# Reading the interface of a minibinder against a Pseudomonas transcriptional antiterminator

Target, a transcriptional antiterminator from Pseudomonas (possibly one domain of it): MTYQPLDCGLYDFIEMVCMRHNLLDVEMLDGQRIKARALTTKTSASKEEYLQLESPNLLQEVRLDMISAITVMDEGEGYQRKDFTIGSCAI

Starting minibinder, 93 residues: SPVAPEILARHVEKLIERFKVRLREAGISEDDPEAREAFLEFLAKLMVELYFKGRLSEEGFRRIAELISRKLDPAAAEMFKEKFKRIAEKRAQ

Here is the predicted structure of the unmutated complex.
Amino acid sequence: MTYQPLDCGLYDFIEMVCMRHNLLDVEMLDGQRIKARALTTKTSASKEEYLQLESPNLLQEVRLDMISAITVMDEGEGYQRKDFTIGSCAI
Amino acid sequence: SPVAPEILARHVEKLIERFKVRLREAGISEDDPEAREAFLEFLAKLMVELYFKGRLSEEGFRRIAELISRKLDPAAAEMFKEKFKRIAEKRAQ
């Protein structure tokens, strides 16, 4: 799958969950589900953007364009599922 | 624990640059007062949230204000600081 940049609103969302150190339920396009805290973003030499995820025994990175949805699991966040497969930019 | 100031600044810089890109693509001036005020209020609310979660250090806050002054202008940095103070005071009640 060729890398496709996300819409502007979803990139902002990714930066915010990193700053907040949110606990996420990350759904991947291939069906994987990952529960981990957002740590930071990284850009590879080939210009692919990754989200670094931290769990007690594992540090892993996922390509942003391979994410299908993220739910913020921290209390008080309402468990709002954000769908990454919709290419709309909202302010 | 507080976000390291340089890391926090990197995240916020991306938000600022994307704000500028959205305005440019919409044909709106970076100096548009309504858009700028809304963005600075968004940033201030975010920083207040981080403050009450123990994620924003005093140095982190200064770095963000300096970043806003540099990437936008000094008046924007002052507006950000004023919005931060007002929002934080309301929440502390």
């Amino acid at each position: 799958m060729t890398y496709q940049p996300l819409d502007c609103g979803l990139y902002d969302f990714i930066e915010m969950v990193c700053m907040r150190h949110n606990l996420l339920d990350v759904e991947m396009l291939d069906g994987q589900r990952i529960k981990a805290r957002a740590l930071t973003t990284k850009t590879s030499a080939s210009k692919e953007e990754y989200l670094q995820l931290e769990s007690p025994n594992l540090l892993q990175e996922v390509r942003l364009d391979m994410i299908s949805a993220i739910t913020v699991m921290d209390e008080g966040e309402g468990y709002q599922r954000k769908d990454f497969t919709i290419g709309s930019c909202a302010i | 624990s507080p976000v390291a100031p340089e890391i926090l600044a990197r995240h916020v810089e991306k938000l600022i640059e994307r704000f500028k890109v959205r305005l440019r693509e919409a044909g709106i001036s970076e100096d548009d007062p309504e858009a700028r005020e809304a963005f600075l209020e968004f940033l201030a609310k975010l920083m207040v949230e981080l403050y009450f979660k123990g994620r924003l250090s005093e140095e982190g806050f200064r770095r963000i204000a300096e970043l806003i002054s540099r990437k936008l202008d000094p008046a924007a940095a002052e507006m950000f600081k004023e919005k931060f103070k007002r929002i934080a005071e309301k929440r502390a009640q």

The site centered on a target helix carrying acidic Asp12 and Glu15, then nonpolar Met16, Cys18 and Met19, then Arg20. Target His21 and Glu77 lay in nearby loops, and Thr40 and Thr41 on a neighboring strand. The binder faced this surface with its first two helices and the loop after the second.

All structures and binding outcomes here were computed, and none was measured in an assay. Each mutant was built from and compared with the reference, meaning the best design up to that point.

## The two contact helices and their loops

The first mutant, Phe42Val/Leu46Met/Glu49Arg/Arg55His, was predicted to bind much more weakly than the starting design. Originally, binder Phe42 and Leu46 covered target Met16, with Leu46 also reaching Met19. Binder Glu49 formed a salt bridge with target Arg20, and binder Arg55 hydrogen-bonded to the backbone of target Met19. The mutant could not be placed reliably, so its contacts were unknown. An arginine facing target Arg20 may have been repelled, but no single mutation could be blamed.

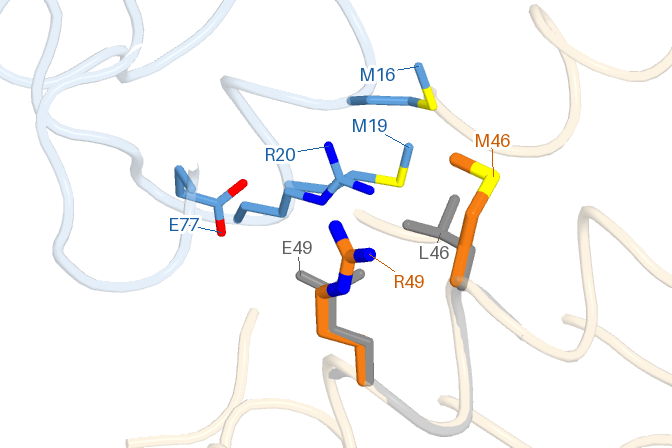
Binder Glu49Arg and Leu46Met are overlaid on the reference pose near target Met16, Met19, Arg20 and Glu77, with old side chains gray, new ones orange and target residues blue. Dashes in these pictures mark polar contacts in a single prediction; some don't hold up in repeat predictions, and the text doesn't count them.

With Arg10Tyr/Leu15Ile/Leu46Glu/Glu49Arg, predicted binding was reduced. On binder helix 1, Tyr10 hydrogen-bonded to target Thr41 in place of Thr40, and Ile15 added contact with target Met16. On helix 2, Arg49 put a positive charge beside target Arg20, while Glu46 took over the salt bridge but gave up packing against target Met19. That replacement bridge may have softened the cost of the charge reversal, though the effects could not be separated.

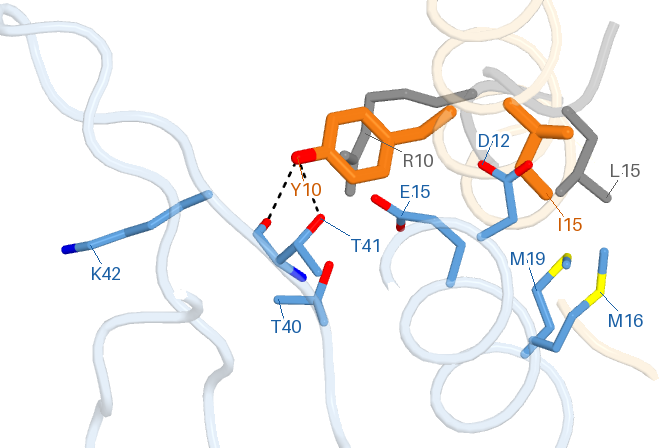
Binder Leu15Ile and Arg10Tyr are shown with target Asp12, Glu15, Met16, Met19, Thr40, Thr41 and Lys42.

Arg10Gln/Val12Pro/Glu49Asp/Arg55Asn was a far poorer predicted binder, and it yielded no dependable complex. It shortened the binder side chains that had reached target Thr40, Arg20 and the Met19 backbone. Binder Val12 had only grazed target Met19, but proline lacks the backbone NH that a helix uses for hydrogen bonding. Lost reach and a distorted helix 1 were both plausible causes.

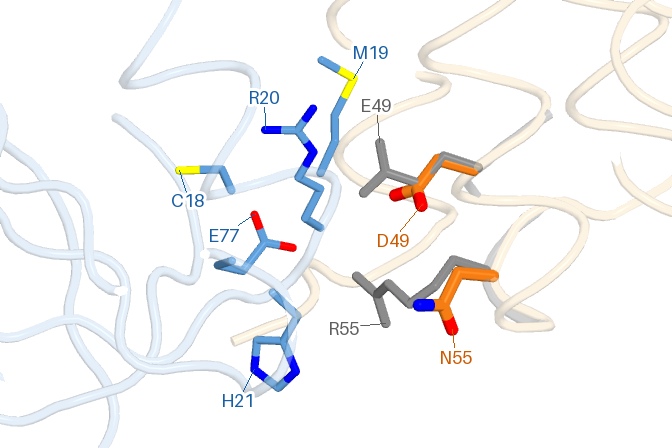
Binder Arg55Asn and Glu49Asp are overlaid on the reference pose beside target Cys18, Met19, Arg20, His21 and Glu77.

The predicted effect of Ala4Ser/His11Leu/Lys14Arg/Arg22Lys was strongly negative. Binder His11 had hydrogen-bonded to target Glu15 while nestling against Cys18, Met19 and Thr40. Binder Lys14 and Arg22 had paired with target Glu15 and Asp12, respectively, and Ala4 had no lasting contact. Leucine cannot supply histidine's hydrogen bond, which made it a suspect, but there was no trustworthy mutant pose to check.

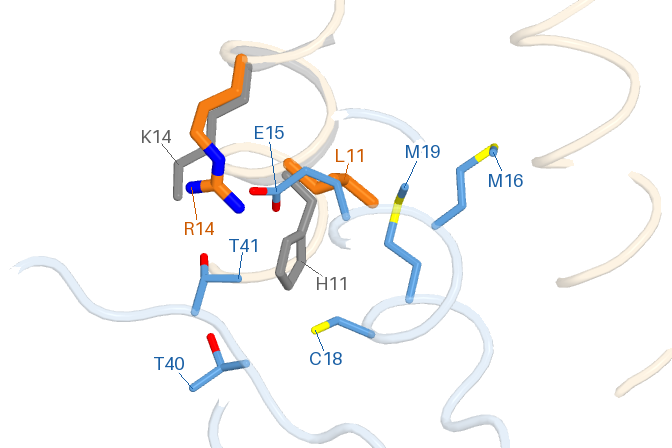
Binder His11Leu and Lys14Arg are overlaid on the reference pose with target Glu15, Met16, Cys18, Met19, Thr40 and Thr41.

## Around target Met19 and Arg20

Lys53Ile improved predicted binding and became the reference. Near the end of binder helix 2, the lysine had only brushed target Glu77, whereas isoleucine rested against target Arg20. Arginine has a hydrocarbon stem beneath its charged tip, so a nonpolar neighbor can pack against it while an acid pairs with the charge. That packing probably offered more than the lysine's marginal contact.

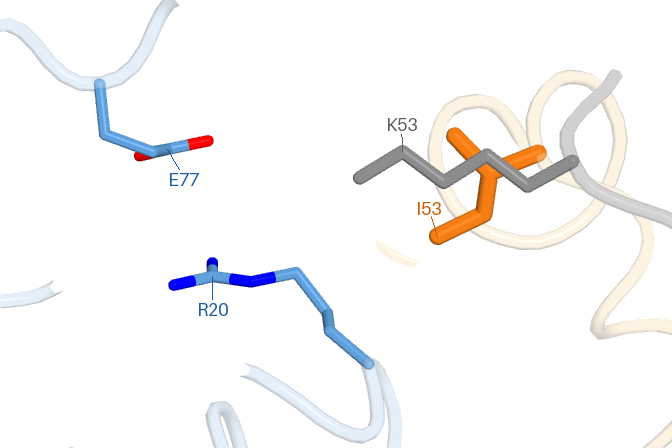
Binder Lys53Ile is shown with target Arg20 and Glu77.

The modelled interaction got much weaker with Arg55Ala. From the loop after binder helix 2, the arginine had hydrogen-bonded to the target Met19 backbone and leaned on His21. Alanine's methyl group has neither the reach nor the hydrogen-bond donors for that role, and no reliable binding mode emerged. As a single mutation, this suggested that Arg55 anchored that edge of the interface.

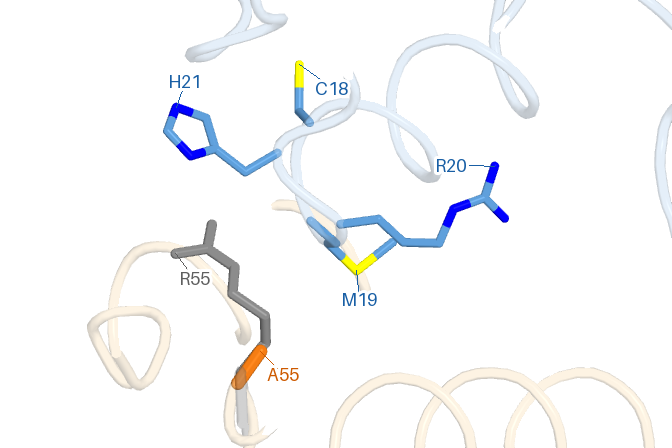
Binder Arg55Ala is overlaid on the reference pose next to target Cys18, Met19, Arg20 and His21.

Val3Met left predicted binding essentially unchanged, so the reference kept its valine. In the binder's N-terminal loop, the longer methionine turned a glancing contact with target Met19 into proper packing. Binder His11 also gained a hydrogen bond to target Thr40, but binder Ile53 lost its contact with target Arg20. The gains and the loss may have canceled.

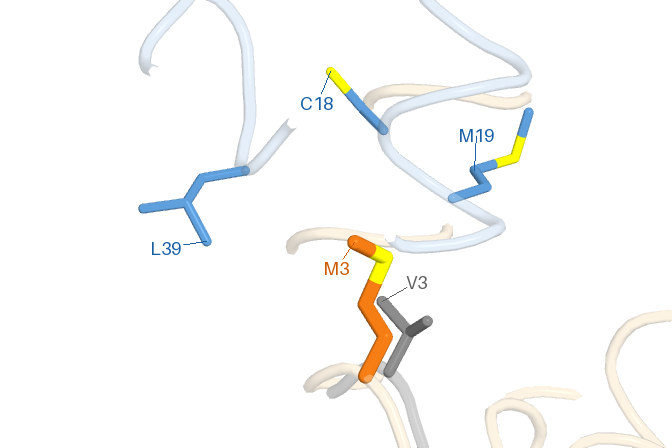
Binder Val3Met is shown with target Cys18, Met19 and Leu39.

Ile53Val was predicted to bind more weakly. Valine is branched and nonpolar like isoleucine but has one carbon fewer, and it no longer held contact with target Arg20. Together with the earlier lysine, this implied that binder position 53 benefited from a nonpolar side chain long enough to span the gap.

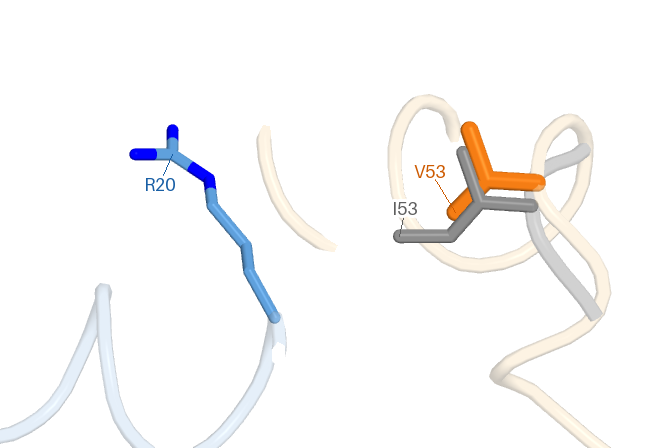
Binder Ile53Val is shown beside target Arg20.

Leu50Phe sharply reduced predicted binding. The leucine on binder helix 2 had sat against both target Met19 and Arg20. Phenylalanine is also hydrophobic, but its wide, rigid ring may not have fit the same space. The mutant's placement was too uncertain to confirm a clash.

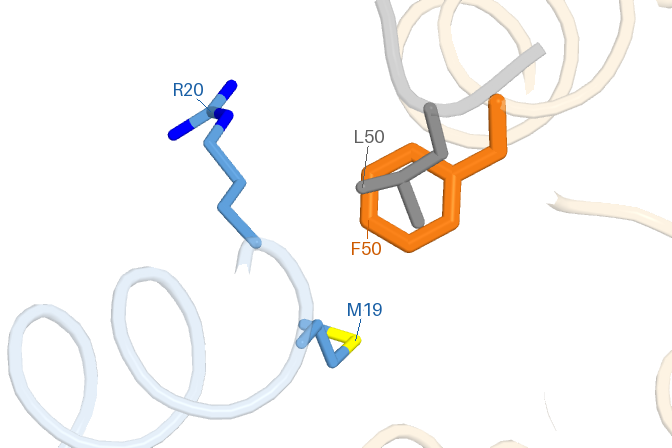
Binder Leu50Phe is overlaid on the reference pose with target Met19 and Arg20.

## The charged contacts and the threonine strand

For Ile7Arg/His11Ser/Arg22Glu/Arg62Lys, the predicted effect was large and negative. Binder Arg7 gained hydrogen bonds to the backbone of target Cys18 and Leu39, where isoleucine had made no persistent contact. Binder Ser11 still bonded to target Glu15 and touched Met19, but lacked histidine's packing against Cys18 and Thr40. Binder Glu22 reached target Tyr3 and Ile91, yet replaced the salt bridge to Asp12 with like charges close together. Position 62 stayed off the interface. Lost packing and repulsion probably outweighed the new contacts.

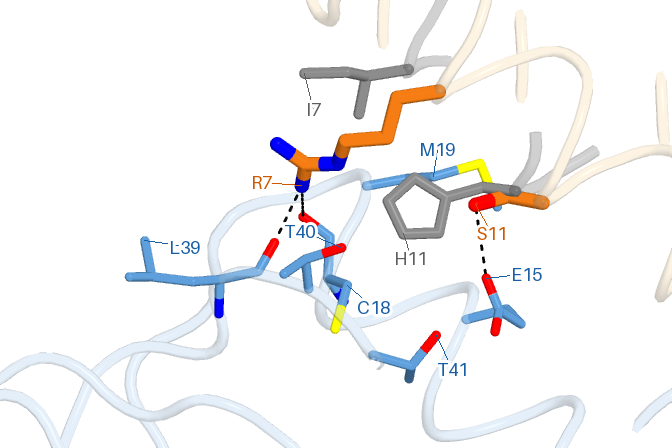
Binder His11Ser and Ile7Arg are shown with target Glu15, Cys18, Met19, Leu39, Thr40 and Thr41.

Val3Met/Lys14Arg was predicted to bind more tightly, and both mutations joined Ile53 in the reference. Binder Met3 again lay against target Met19. Binder Arg14 kept the lysine's packing and salt bridge with target Glu15 but dropped its hydrogen bond to Thr41. Nearby, binder His11 gained a hydrogen bond to target Thr40, and binder Arg18 gained packing against target Glu15. Because Val3Met alone had been neutral on the same reference, the gain pointed to Lys14Arg, by itself or in concert with Met3. Arginine's broad charged group may have suited this acidic patch better.

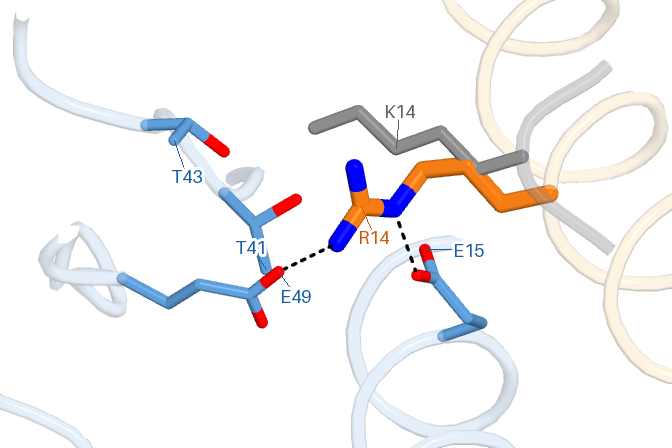
Binder Lys14Arg is shown with target Glu15, Thr41, Thr43 and Glu49.

Glu49Leu made the design a much poorer predicted binder. The leucine on binder helix 2 still touched target Arg20 but could not form the salt bridge. Binder Arg55 also lost a hydrogen bond to the target Cys18 backbone, and new contacts from binder phenylalanines to target Tyr3 and Pro5 did not compensate. Packing alone was apparently insufficient here, in keeping with the earlier mutants that carried arginine or the shorter aspartate.

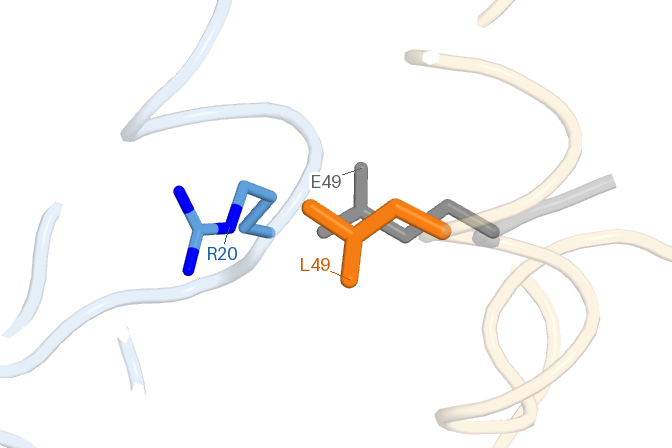
Binder Glu49Leu is shown next to target Arg20.

Predicted binding fell steeply with Arg18Gln/Leu50Ala. Binder Arg18 had bridged to target Asp12 and Glu15 and rested on Tyr11, whereas the neutral glutamine only skimmed the target's Thr43 and Glu49. Binder Ala50 retained contact with target Met19 but no longer reached Arg20. The whole binder shifted, and its Met3 and Leu8 came away from target Met19. Either mutation, or both, could have driven the loss.

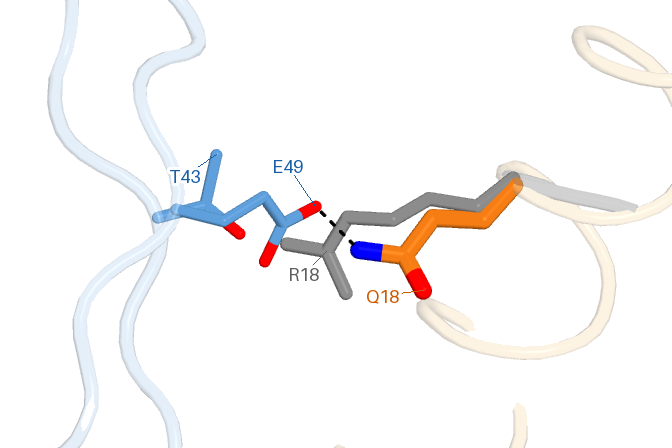
Binder Arg18Gln is shown with target Thr43 and Glu49, with the reference binder overlaid on the mutant's pose.

Arg10Leu weakened the modelled interaction. From binder helix 1, the arginine had hydrogen-bonded to target Thr40 and the Thr41 backbone. Leucine made no lasting contact, and binder Arg18 also lost its packing against target Glu15. The hydroxyl and backbone groups of this strand seemed to favor a long, polar partner.

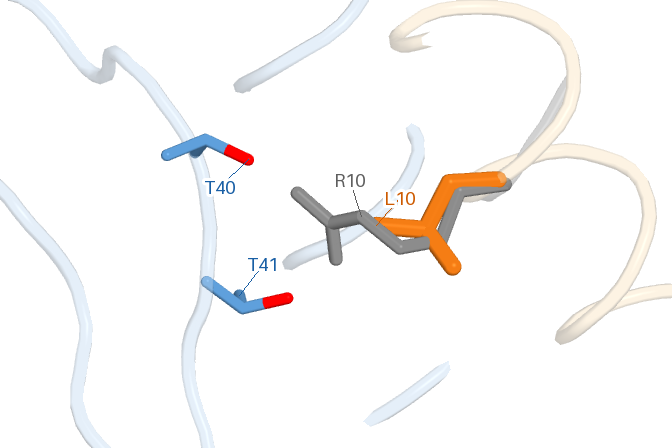
Binder Arg10Leu is shown with target Thr40 and Thr41.

## Between target Asp12 and Met16

Ile7Thr/Leu15Met/Phe39Tyr/Lys85Glu was a better predicted binder, and all four mutations were carried into the reference. On binder helix 1, Met15 kept leucine's contacts with target Asp12 and Glu15 and extended to Met16. Binder position 7 still only grazed target Thr40, while positions 39 and 85 had no stable target contact before or after. The flexible methionine's added packing was the most visible explanation, but it was never tested alone, and Ile15 had also reached target Met16 in a mutant that fared worse.

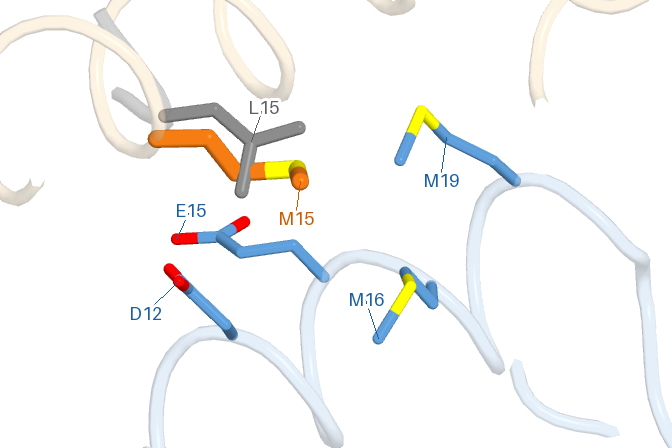
Binder Leu15Met is shown with target Asp12, Glu15, Met16 and Met19.

Met15Tyr/Arg55Phe was predicted to bind far more weakly, and it could not be positioned with confidence. Tyrosine introduced a bulky ring where binder Met15 had fitted against target Asp12, Glu15 and Met16. Phenylalanine could not reproduce the hydrogen bonds from binder Arg55 to the backbone of target Cys18 and Met19. Since losing Arg55 alone had already been very costly, this mutant said little about tyrosine at position 15.

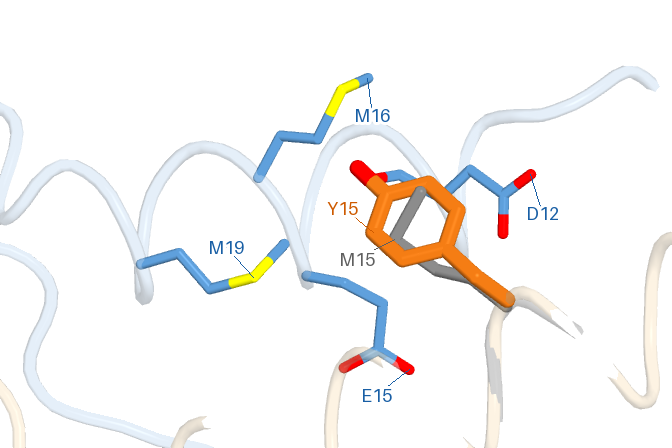
Binder Met15Tyr is overlaid on the reference pose with target Asp12, Glu15, Met16 and Met19.

## The interface as a whole

The best design overall carried Val3Met/Ile7Thr/Lys14Arg/Leu15Met/Phe39Tyr/Lys53Ile/Lys85Glu. Its predicted binding was greatly improved over the start, and its interface was modelled with confidence.

Final sequence: SPMAPETLARHVERMIERFKVRLREAGISEDDPEAREAYLEFLAKLMVELYFIGRLSEEGFRRIAELISRKLDPAAAEMFKEKFERIAEKRAQ

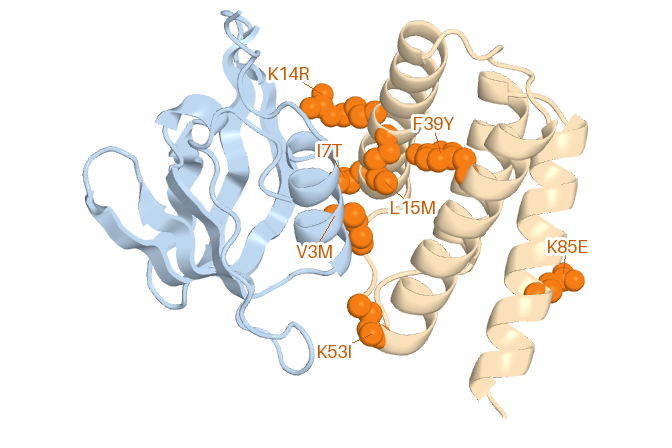
The whole final complex is shown with the target pale blue, the binder pale orange and the side chains that differ from the start as orange spheres.

Along binder helix 1, the predictions favored positive charge facing the target's acids. In the final model, Arg14 paired with target Glu15 and Glu49, Arg18 with target Asp12 and Glu15, and Arg22 with target Asp12. Binder Arg10 supplied a long hydrogen-bond donor for the threonine strand, and His11 combined hydrogen bonding with ring packing. Support for positions 11, 18 and 22 came only from contacts and combined mutations.

Over target Met16 and Met19, the favored design laid nonpolar side chains: binder Met3, Leu8, Met15, Phe42, Leu46 and Leu50. The clearest evidence came from around target Arg20, where single mutations favored glutamate at binder position 49 for the salt bridge, leucine at 50 and isoleucine at 53 for packing, and arginine at 55 for the adjacent target backbone.

The predictions argued against removing the charge at binder position 49, replacing Arg10 or Arg55 with a nonpolar residue, enlarging Leu50 to phenylalanine or trimming Ile53 to valine. Less directly, they also disfavored a proline within helix 1 and like charges facing target Asp12 or Arg20.